# Fitting a nanobody to a helical face of FliS

A helical surface that mixes oily and polar side chains poses a double problem: a binder has to cover the hydrophobic groups while leaving their polar neighbours either a partner or access to water. The flagellar export chaperone FliS from Vagococcus presents such a surface, with phenylalanine, leucine and methionine set among serine, amides and charged residues. All structures and outcomes here come from computational prediction, and none has been tested in the laboratory.

Target sequence: MTYNNKGNSAYVNNQILTASPKKLIEILYEAGIKHSKLAIFHLDQGNLQEINTQLIKVQDIVLELKYAVAPTPDSDVPDQLISLYDFMYNQLLLANTEKNKERVELVKKMLEELLETWLVL

Starting nanobody: EVQLVESGGGLVQPGGSLTLSCAASGSDFSRLDMAWYRQAPGKKRELVAGITSGGFTFYMDSVKGRFTISRDNAKNSVYLQMNSLRAEDTAVYYCAAIEWVGYRGEEYWGQGTLVTVSS

Modelled complex:
Amino acid sequence: MTYNNKGNSAYVNNQILTASPKKLIEILYEAGIKHSKLAIFHLDQGNLQEINTQLIKVQDIVLELKYAVAPTPDSDVPDQLISLYDFMYNQLLLANTEKNKERVELVKKMLEELLETWLVL
Amino acid sequence: EVQLVESGGGLVQPGGSLTLSCAASGSDFSRLDMAWYRQAPGKKRELVAGITSGGFTFYMDSVKGRFTISRDNAKNSVYLQMNSLRAEDTAVYYCAAIEWVGYRGEEYWGQGTLVTVSS
Repeated sequence: MTYNNKGNSAYVNNQILTASPKKLIEILYEAGIKHSKLAIFHLDQGNLQEINTQLIKVQDIVLELKYAVAPTPDSDVPDQLISLYDFMYNQLLLANTEKNKERVELVKKMLEELLETWLVL
Repeated sequence: EVQLVESGGGLVQPGGSLTLSCAASGSDFSRLDMAWYRQAPGKKRELVAGITSGGFTFYMDSVKGRFTISRDNAKNSVYLQMNSLRAEDTAVYYCAAIEWVGYRGEEYWGQGTLVTVSS
């Protein structure tokens, strides 16, 4: 099994190269949560360069998650999930433009809930 | 330009139910992400529930299990079913929409509808 996403991934390491498909998604959710927390911390501190850096990392992770969604002919879950990832990506764009912590907290909460669901599958 | 009109607010007793409605016009509703926010006296406006254009729903923790958001694309409308209402749910409820043009989101807001939960 291969984890070939388009282009370079911001999240490539030895664990990714040897990880199962399920483990790869877990790593992406955990990284998204981590960088969301860092973005929130820097929003509280006013560190504009770090805010931008961390939010771009979360955006890249959300895109990786979106492109990892496999189609399922008998379910609308993949389309619902794609629409959620699009929503999250756009919230992160607005969060960065507006320096809006509440938008980042919303995305972090969504990633936490997705991870929780993913872990029991 | 998206225009949003809320309705369905009112006075209700604790434990009661209300259905809020929001009619949207001025854009392709099927492409909008929709949400309900509320603002209690003296507090910041806060997200209550949302539904994406693709139908994914999400809720704040304090309303999960009590409130249900839904959409009817044929009627250009989003709904908030509020059950087991509590005094803390008293607020002006606002319908919000995000219209995505490419990678840019424009937010639109209704005028709000008051929900009062009181004995």

Numbering is sequential along each chain, with no antibody scheme. Each mutant is compared with the parent, the best design up to that point.

At the start, the binder's Asp33 (CDR1), Thr52 and Phe58 (CDR2) and Ile98 (CDR3) surround target Phe87. From the framework, Leu47 rests on target Leu106 and Lys44 pairs with target Glu102.

## CDR1 and CDR2 along the Ser83–Phe87 stretch of FliS

Asp33→Trp in CDR1, together with Tyr103→Asp in CDR3, is predicted to be strongly deleterious. In the parent, Asp33 lies against target Phe87, while binder Tyr103 has no consistent partner. The mutant cannot be placed reliably on FliS. Crowding by the large indole is a plausible cause, but the two changes are not separated.

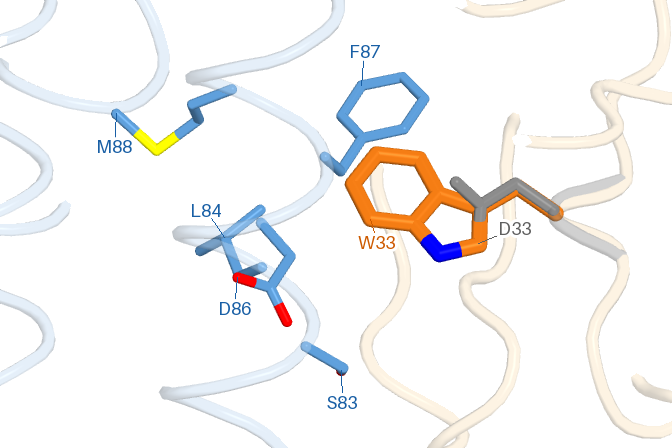
Asp33→Trp overlaid on the parent's pose near target Phe87, with the old side chain gray, the new one orange and target residues blue. Throughout, dashed lines are the polar contacts of just the one model drawn; some don't hold up in repeat predictions, and the text doesn't count them.

Ser53→Tyr in CDR2 is predicted to be strongly beneficial. Serine makes no stable contact, whereas tyrosine lies across target Ser83 and Asp86 and hydrogen-bonds to Asp86. The ring probably spans a gap that serine cannot, supplying both a packing surface and a polar tip. This mutant becomes the parent.

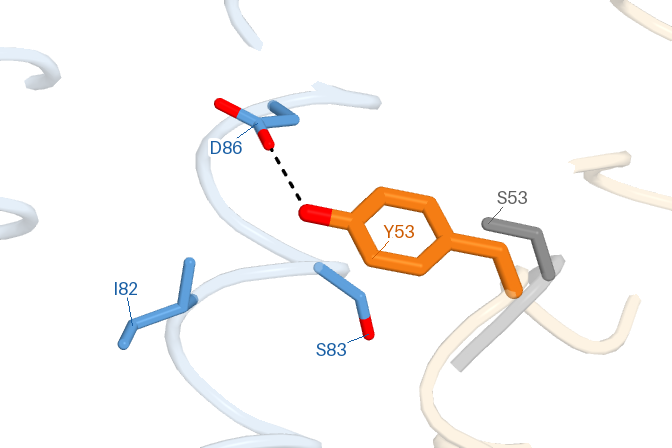
Ser53→Tyr beside target Ile82, Ser83 and Asp86.

Combining Tyr53→His with Phe56→Ser, both in CDR2, is predicted to be strongly deleterious. The parent uses Tyr53 at target Ser83 and Asp86, and Phe56 at target Gln80 and Leu84. No dependable pose emerges for the mutant. Histidine has less reach and serine little hydrophobic surface, so either change could be responsible.

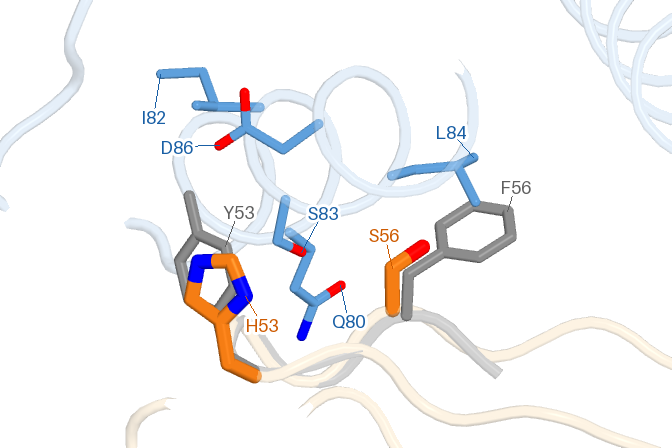
Tyr53→His and Phe56→Ser near target Gln80, Ser83, Leu84 and Asp86.

For Tyr53→Met with Gly55→His, the prediction is also strongly deleterious, and the binding geometry is uncertain. Methionine cannot donate tyrosine's hydrogen bond to target Asp86. Histidine adds bulk to CDR2 where glycine only grazes target Gln80 and Ser83, and its share of the loss is unknown.

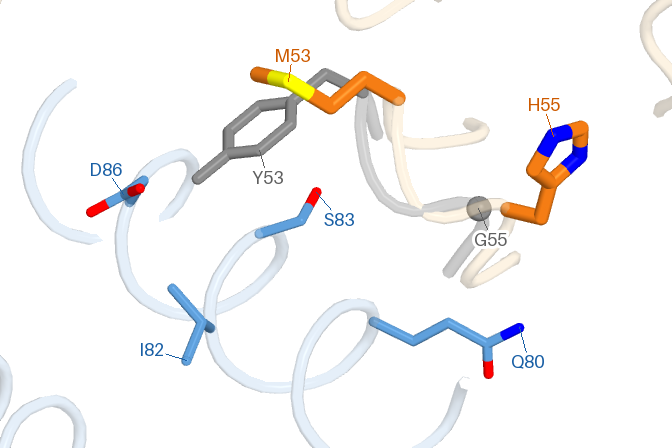
Tyr53→Met and Gly55→His near target Gln80, Ser83 and Asp86.

On its own, Tyr53→Asn is predicted to be strongly deleterious. Asparagine merely brushes target Ser83 and loses target Asp86, and the backbone hydrogen bond from binder Gly54 to that serine disappears too. Polarity alone therefore seems insufficient: the tyrosine ring may also help seat the neighbouring backbone.

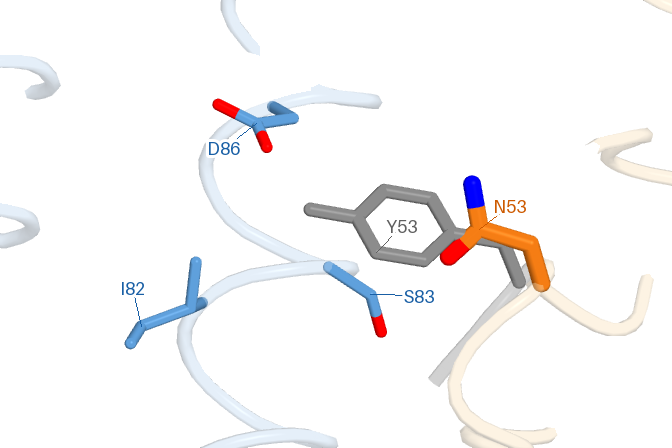
Tyr53→Asn beside target Ile82, Ser83 and Asp86.

## Around target Phe87 and Arg103

Asp33→Tyr with Glu107→Gln in CDR3 is predicted to be strongly deleterious. In the parent, Asp33 meets target Phe87 and Glu107 forms a salt bridge with target Arg103. The mutant sits differently, with Tyr33 on target Leu84, and Gln107 lying against target Gln80 while hydrogen-bonding to its backbone and to target Asp79. These contacts belong to another pose and evidently do not make up for the old ones.

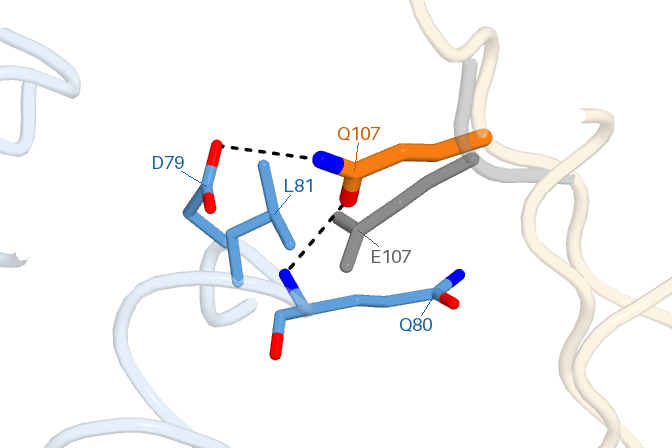
Glu107→Gln near target Asp79, Gln80 and Leu81, with the parent overlaid on the mutant's pose.

A strongly deleterious effect is predicted for Asp33→Gly with Phe56→Ser. The changes strip away the side chain touching target Phe87 and the ring covering target Gln80 and Leu84, and no convincing complex results. Lost packing at either site could explain this, as could a more flexible CDR1.

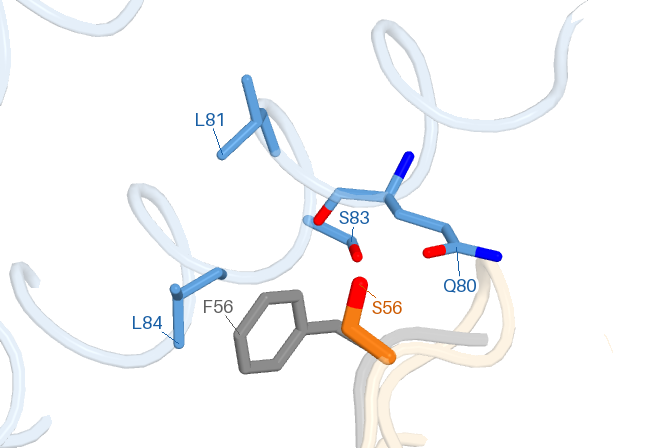
Phe56→Ser overlaid on the parent's pose near target Gln80, Ser83 and Leu84.

Asp33→Asn with Ile98→Val is likewise predicted to be strongly deleterious. Both binder positions touch target Phe87 in the starting design, but this mutant has no reliable pose to inspect. One change removes a charge and the other a single carbon, which suggests that at least one position has little tolerance even for close relatives.

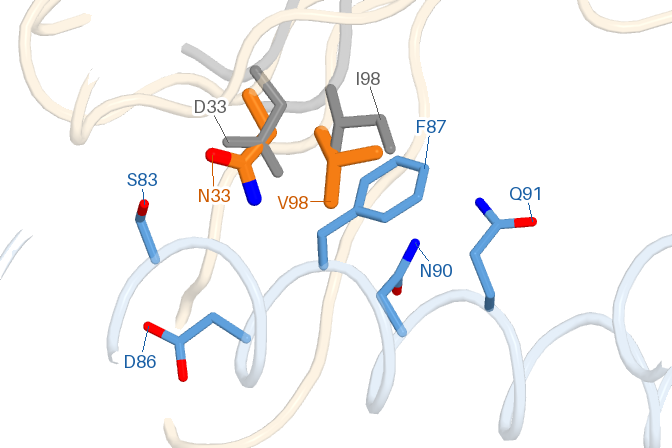
Asp33→Asn and Ile98→Val near target Asp86, Phe87 and Asn90.

## The loop edges

Gly55→Ser in CDR2 with Tyr103→Gly in CDR3 is predicted to be beneficial. Ser55 skims target Gln80 and Ser83, just as glycine does. Binder Tyr103 lightly touches target Tyr89 and Leu93 in the parent, and Gly103 keeps only the faint contact with the leucine. The contacts do not explain the gain, and neither change can claim it alone. Both are carried forward.

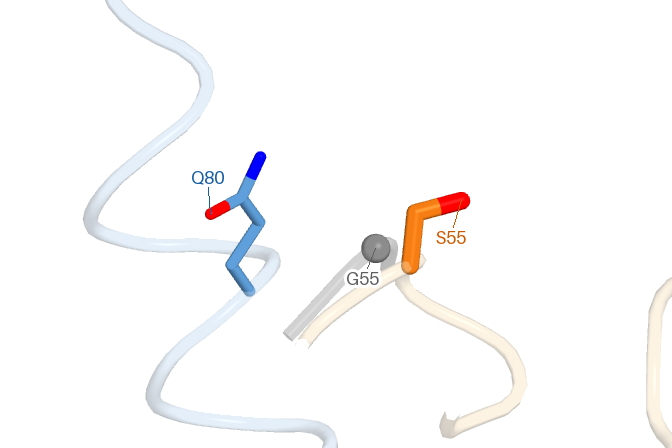
Gly55→Ser beside target Gln80.

Ser55→Tyr is predicted to be neutral. Despite its size, tyrosine makes the same glancing contacts with target Gln80 and Ser83, probably because the side chain faces mostly into solvent. An aromatic ring has little to offer without a surface to lie on, and the parent keeps Ser55.

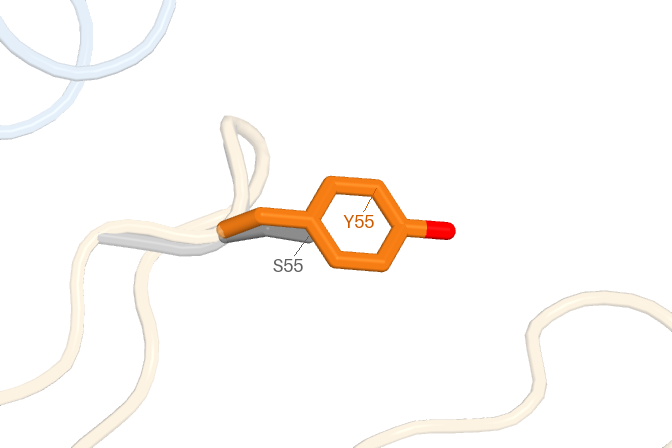
Ser55→Tyr, with no target residue close enough to be drawn.

## The patch at target Leu84 and Phe87

The single change Asp33→Glu is predicted to be strongly deleterious. Glutamate retains both the negative charge and the packing against target Phe87, so the contacts give no clear reason. One inference is that the extra methylene puts the carboxylate where it fits poorly.

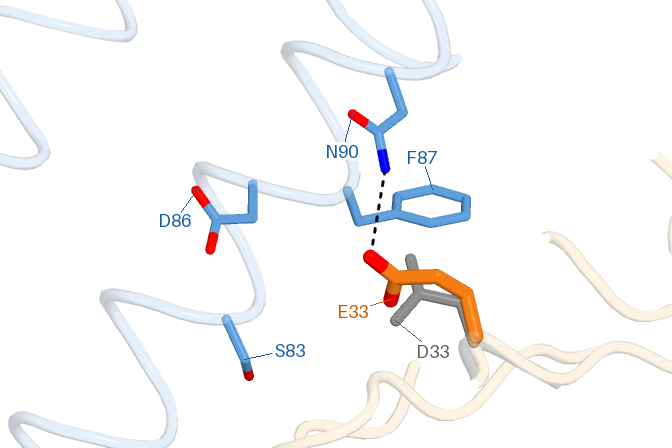
Asp33→Glu near target Ser83, Asp86, Phe87 and Asn90.

Thr52→Phe in CDR2 with Gly105→Val in CDR3 is predicted to be strongly deleterious. Thr52 hydrogen-bonds to target Ser83 and nestles against it and target Phe87, while Gly105 just reaches target Leu94. The mutant finds no trustworthy placement. Phenylalanine removes a hydroxyl and may overfill a tight space, though the branched valine could also disturb CDR3.

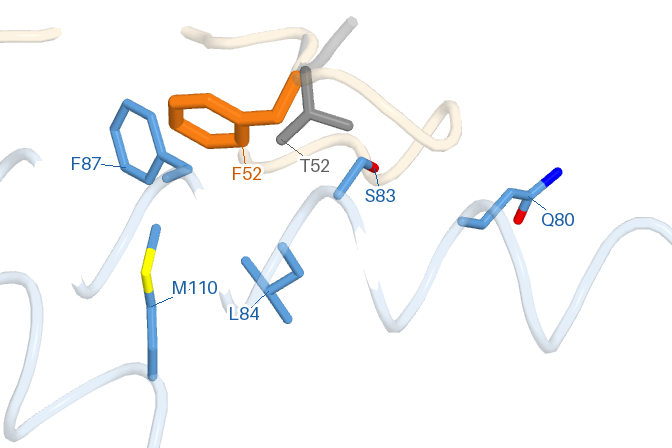
Thr52→Phe overlaid on the parent's pose near target Ser83, Leu84 and Phe87.

For Phe56→Leu, the predicted effect is strongly deleterious. Leucine still contacts target Gln80 and Leu84. Elsewhere, binder Ile98 regains a contact with target Phe87 that the parent lacks, and the backbone of binder Gly105 gains a hydrogen bond to target Asn90. These contacts do not account for the loss, but the broad, flat ring may cover this patch better than a branched side chain.

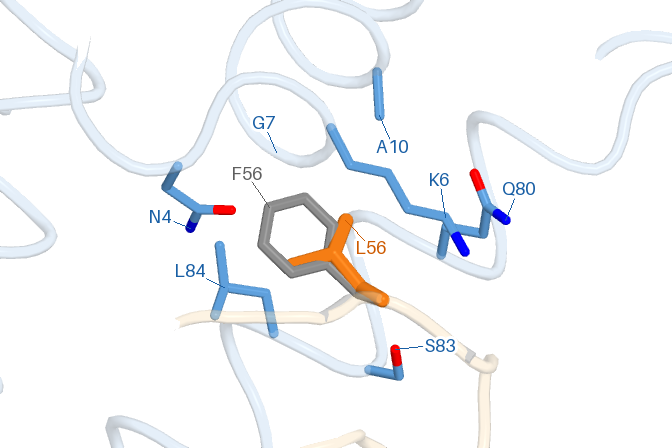
Phe56→Leu near target Gln80, Ser83 and Leu84, with the parent overlaid on the mutant's pose.

Asp33→Ser is predicted to be strongly deleterious as well. Serine scarcely reaches target Phe87, and new packing by binder Ile98 on target Phe87 and Asn90, and by binder Trp100 on target Asp86, does not compensate. Taken with the glutamate mutant, this suggests that position 33 depends on aspartate's particular length, perhaps together with its charge.

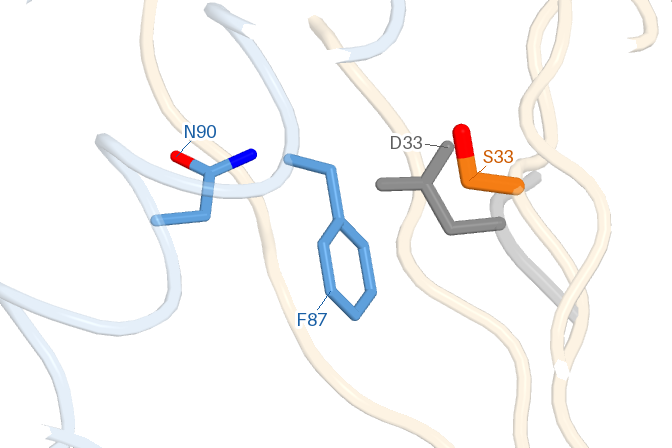
Asp33→Ser beside target Phe87 and Asn90.

## The CDR3 contacts and target Met110

Trp100→Asn with Gly105→Ala, both in CDR3, is predicted to be beneficial. Tryptophan leans on target Asn90 and Leu93; asparagine gives up the leucine but keeps the Asn90 contact and adds a hydrogen bond to it. Where glycine only grazes target Leu94, Ala105 packs against target Asn90, Leu93 and Leu94. Binder Ile98 also settles onto target Asn90 and Leu94.

The loop appears to fit more closely, matching amide to amide and a methyl group to leucines. The two contributions cannot be separated, and both changes enter the parent.

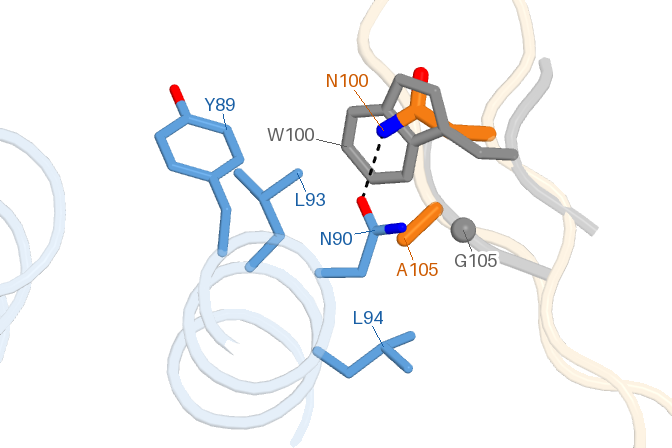
Trp100→Asn and Gly105→Ala near target Asn90, Leu93 and Leu94.

Pairing Phe58→Val with Glu107→Gln is predicted to be deleterious. In CDR2, Phe58 spans target Phe87 and Met110, whereas valine reaches only the methionine. In CDR3, glutamine removes a negative charge near target Glu98, but reduces the salt bridge with target Arg103 to a hydrogen bond. The cost may come from the lost aromatic packing, the lost ion pair or both.

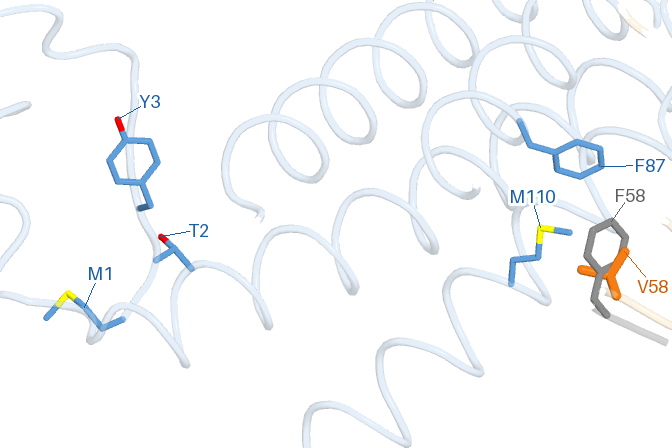
Phe58→Val near target Phe87 and Met110.

Ala105→Glu is predicted to be deleterious. Glutamate still meets target Asn90 and Leu93 but loses target Leu94. Its neighbours loosen too: binder Ile98 no longer packs against target Asn90 and Leu94, nor binder Asn100 against target Asn90. A long, charged side chain probably keeps the loop from lying close to the leucines.

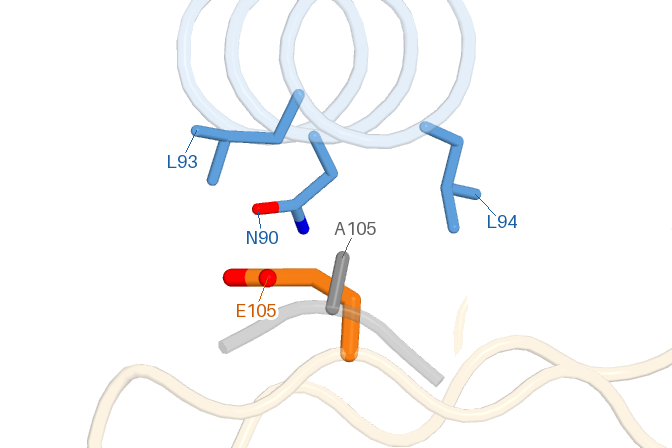
Ala105→Glu beside target Asn90, Leu93 and Leu94.

## CDR2 and the region of target Asp79 and Gln80

Phe56→Thr with Phe58→Trp is predicted to be strongly deleterious. Threonine trades the ring's packing on target Gln80 and Leu84 for light contact with target Gln80 and Ser83. Trp58 lands on target Leu84 instead of Phe87 and Met110. The pose shifts, and binder Lys44 loses its salt bridge with target Glu102. Redistributing bulk within CDR2 seems able to displace even the framework.

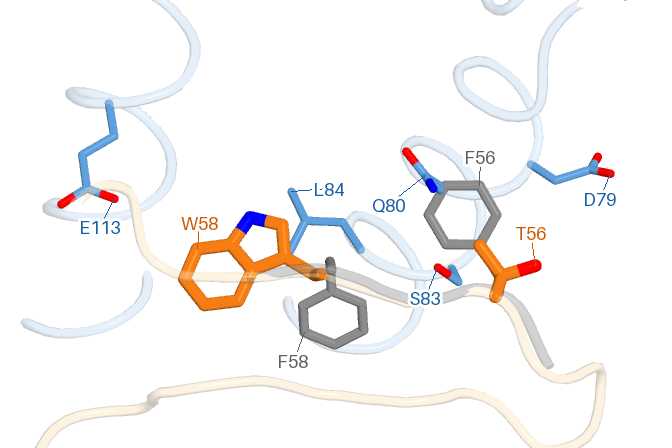
Phe56→Thr and Phe58→Trp near target Gln80, Ser83 and Leu84, with the parent overlaid on the mutant's pose.

The prediction for Tyr53→Pro with Gly54→Arg is deleterious. Proline only brushes target Ser83 and forfeits tyrosine's packing and hydrogen bond at target Asp86. Arg54 loses glycine's backbone hydrogen bond to target Ser83, but packs against that residue and target Asp79, forming a salt bridge with the latter. Binder Asp33 gains a hydrogen bond to target Asn90, and binder Asp61 is no longer close to the like charge of target Glu113. These gains may offset part of the cost of removing tyrosine, but the parent stands.

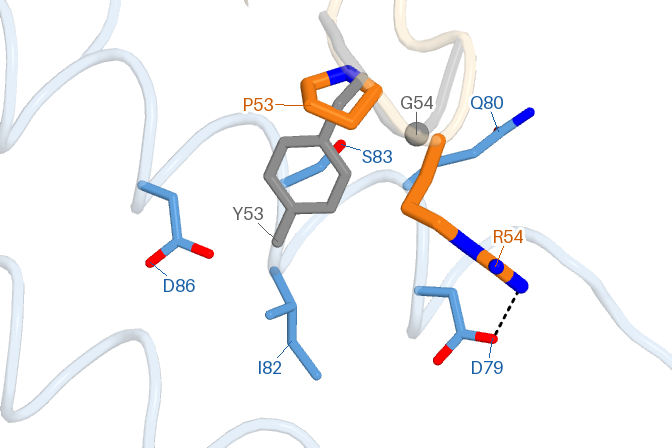
Tyr53→Pro and Gly54→Arg near target Asp79, Ser83 and Asp86.

## The whole interface

The best design of the series carries Ser53→Tyr, Gly55→Ser, Trp100→Asn, Tyr103→Gly and Gly105→Ala. Together these changes are predicted to be strongly beneficial relative to the start, and the interface is modelled with confidence.

Final nanobody: EVQLVESGGGLVQPGGSLTLSCAASGSDFSRLDMAWYRQAPGKKRELVAGITYGSFTFYMDSVKGRFTISRDNAKNSVYLQMNSLRAEDTAVYYCAAIENVGGRAEEYWGQGTLVTVSS

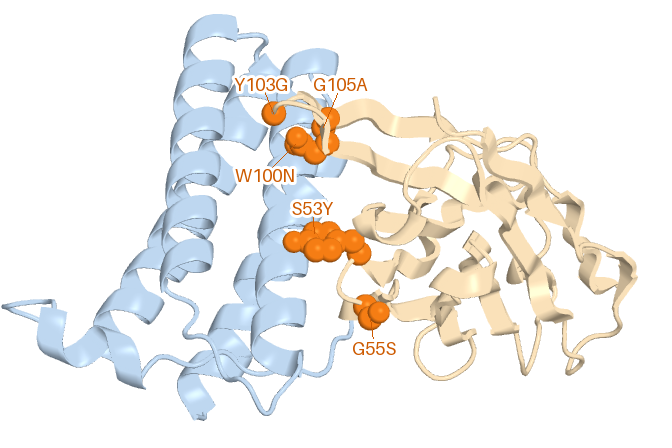
The final complex, with FliS pale blue, the nanobody pale orange and the side chains that differ from the start as orange spheres.

The predictions favor a binder that holds target Phe87 among Asp33, a small hydroxyl-bearing Thr52 and an aromatic Phe58. Beside them, they favor tyrosine at 53 to reach target Asp86, the Gly54 backbone bonded to target Ser83, and phenylalanine at 56 over target Gln80 and Leu84. In CDR3, the preferred combination is hydrophobic Ile98, an amide at 100 and a small nonpolar residue at 105, fitted against target Asn90, Leu93 and Leu94. Salt bridges from binder Lys44 to target Glu102 and from binder Glu107 to target Arg103 accompany this pose, though neither is tested alone. Binder position 55 accepts serine or tyrosine about equally.

The predictions argue against lengthening or shortening Asp33, giving up the rings at 53 and 56, or placing a long acidic side chain at 105. At positions 33 and 56, they disfavor even conservative changes that keep the same target neighbours.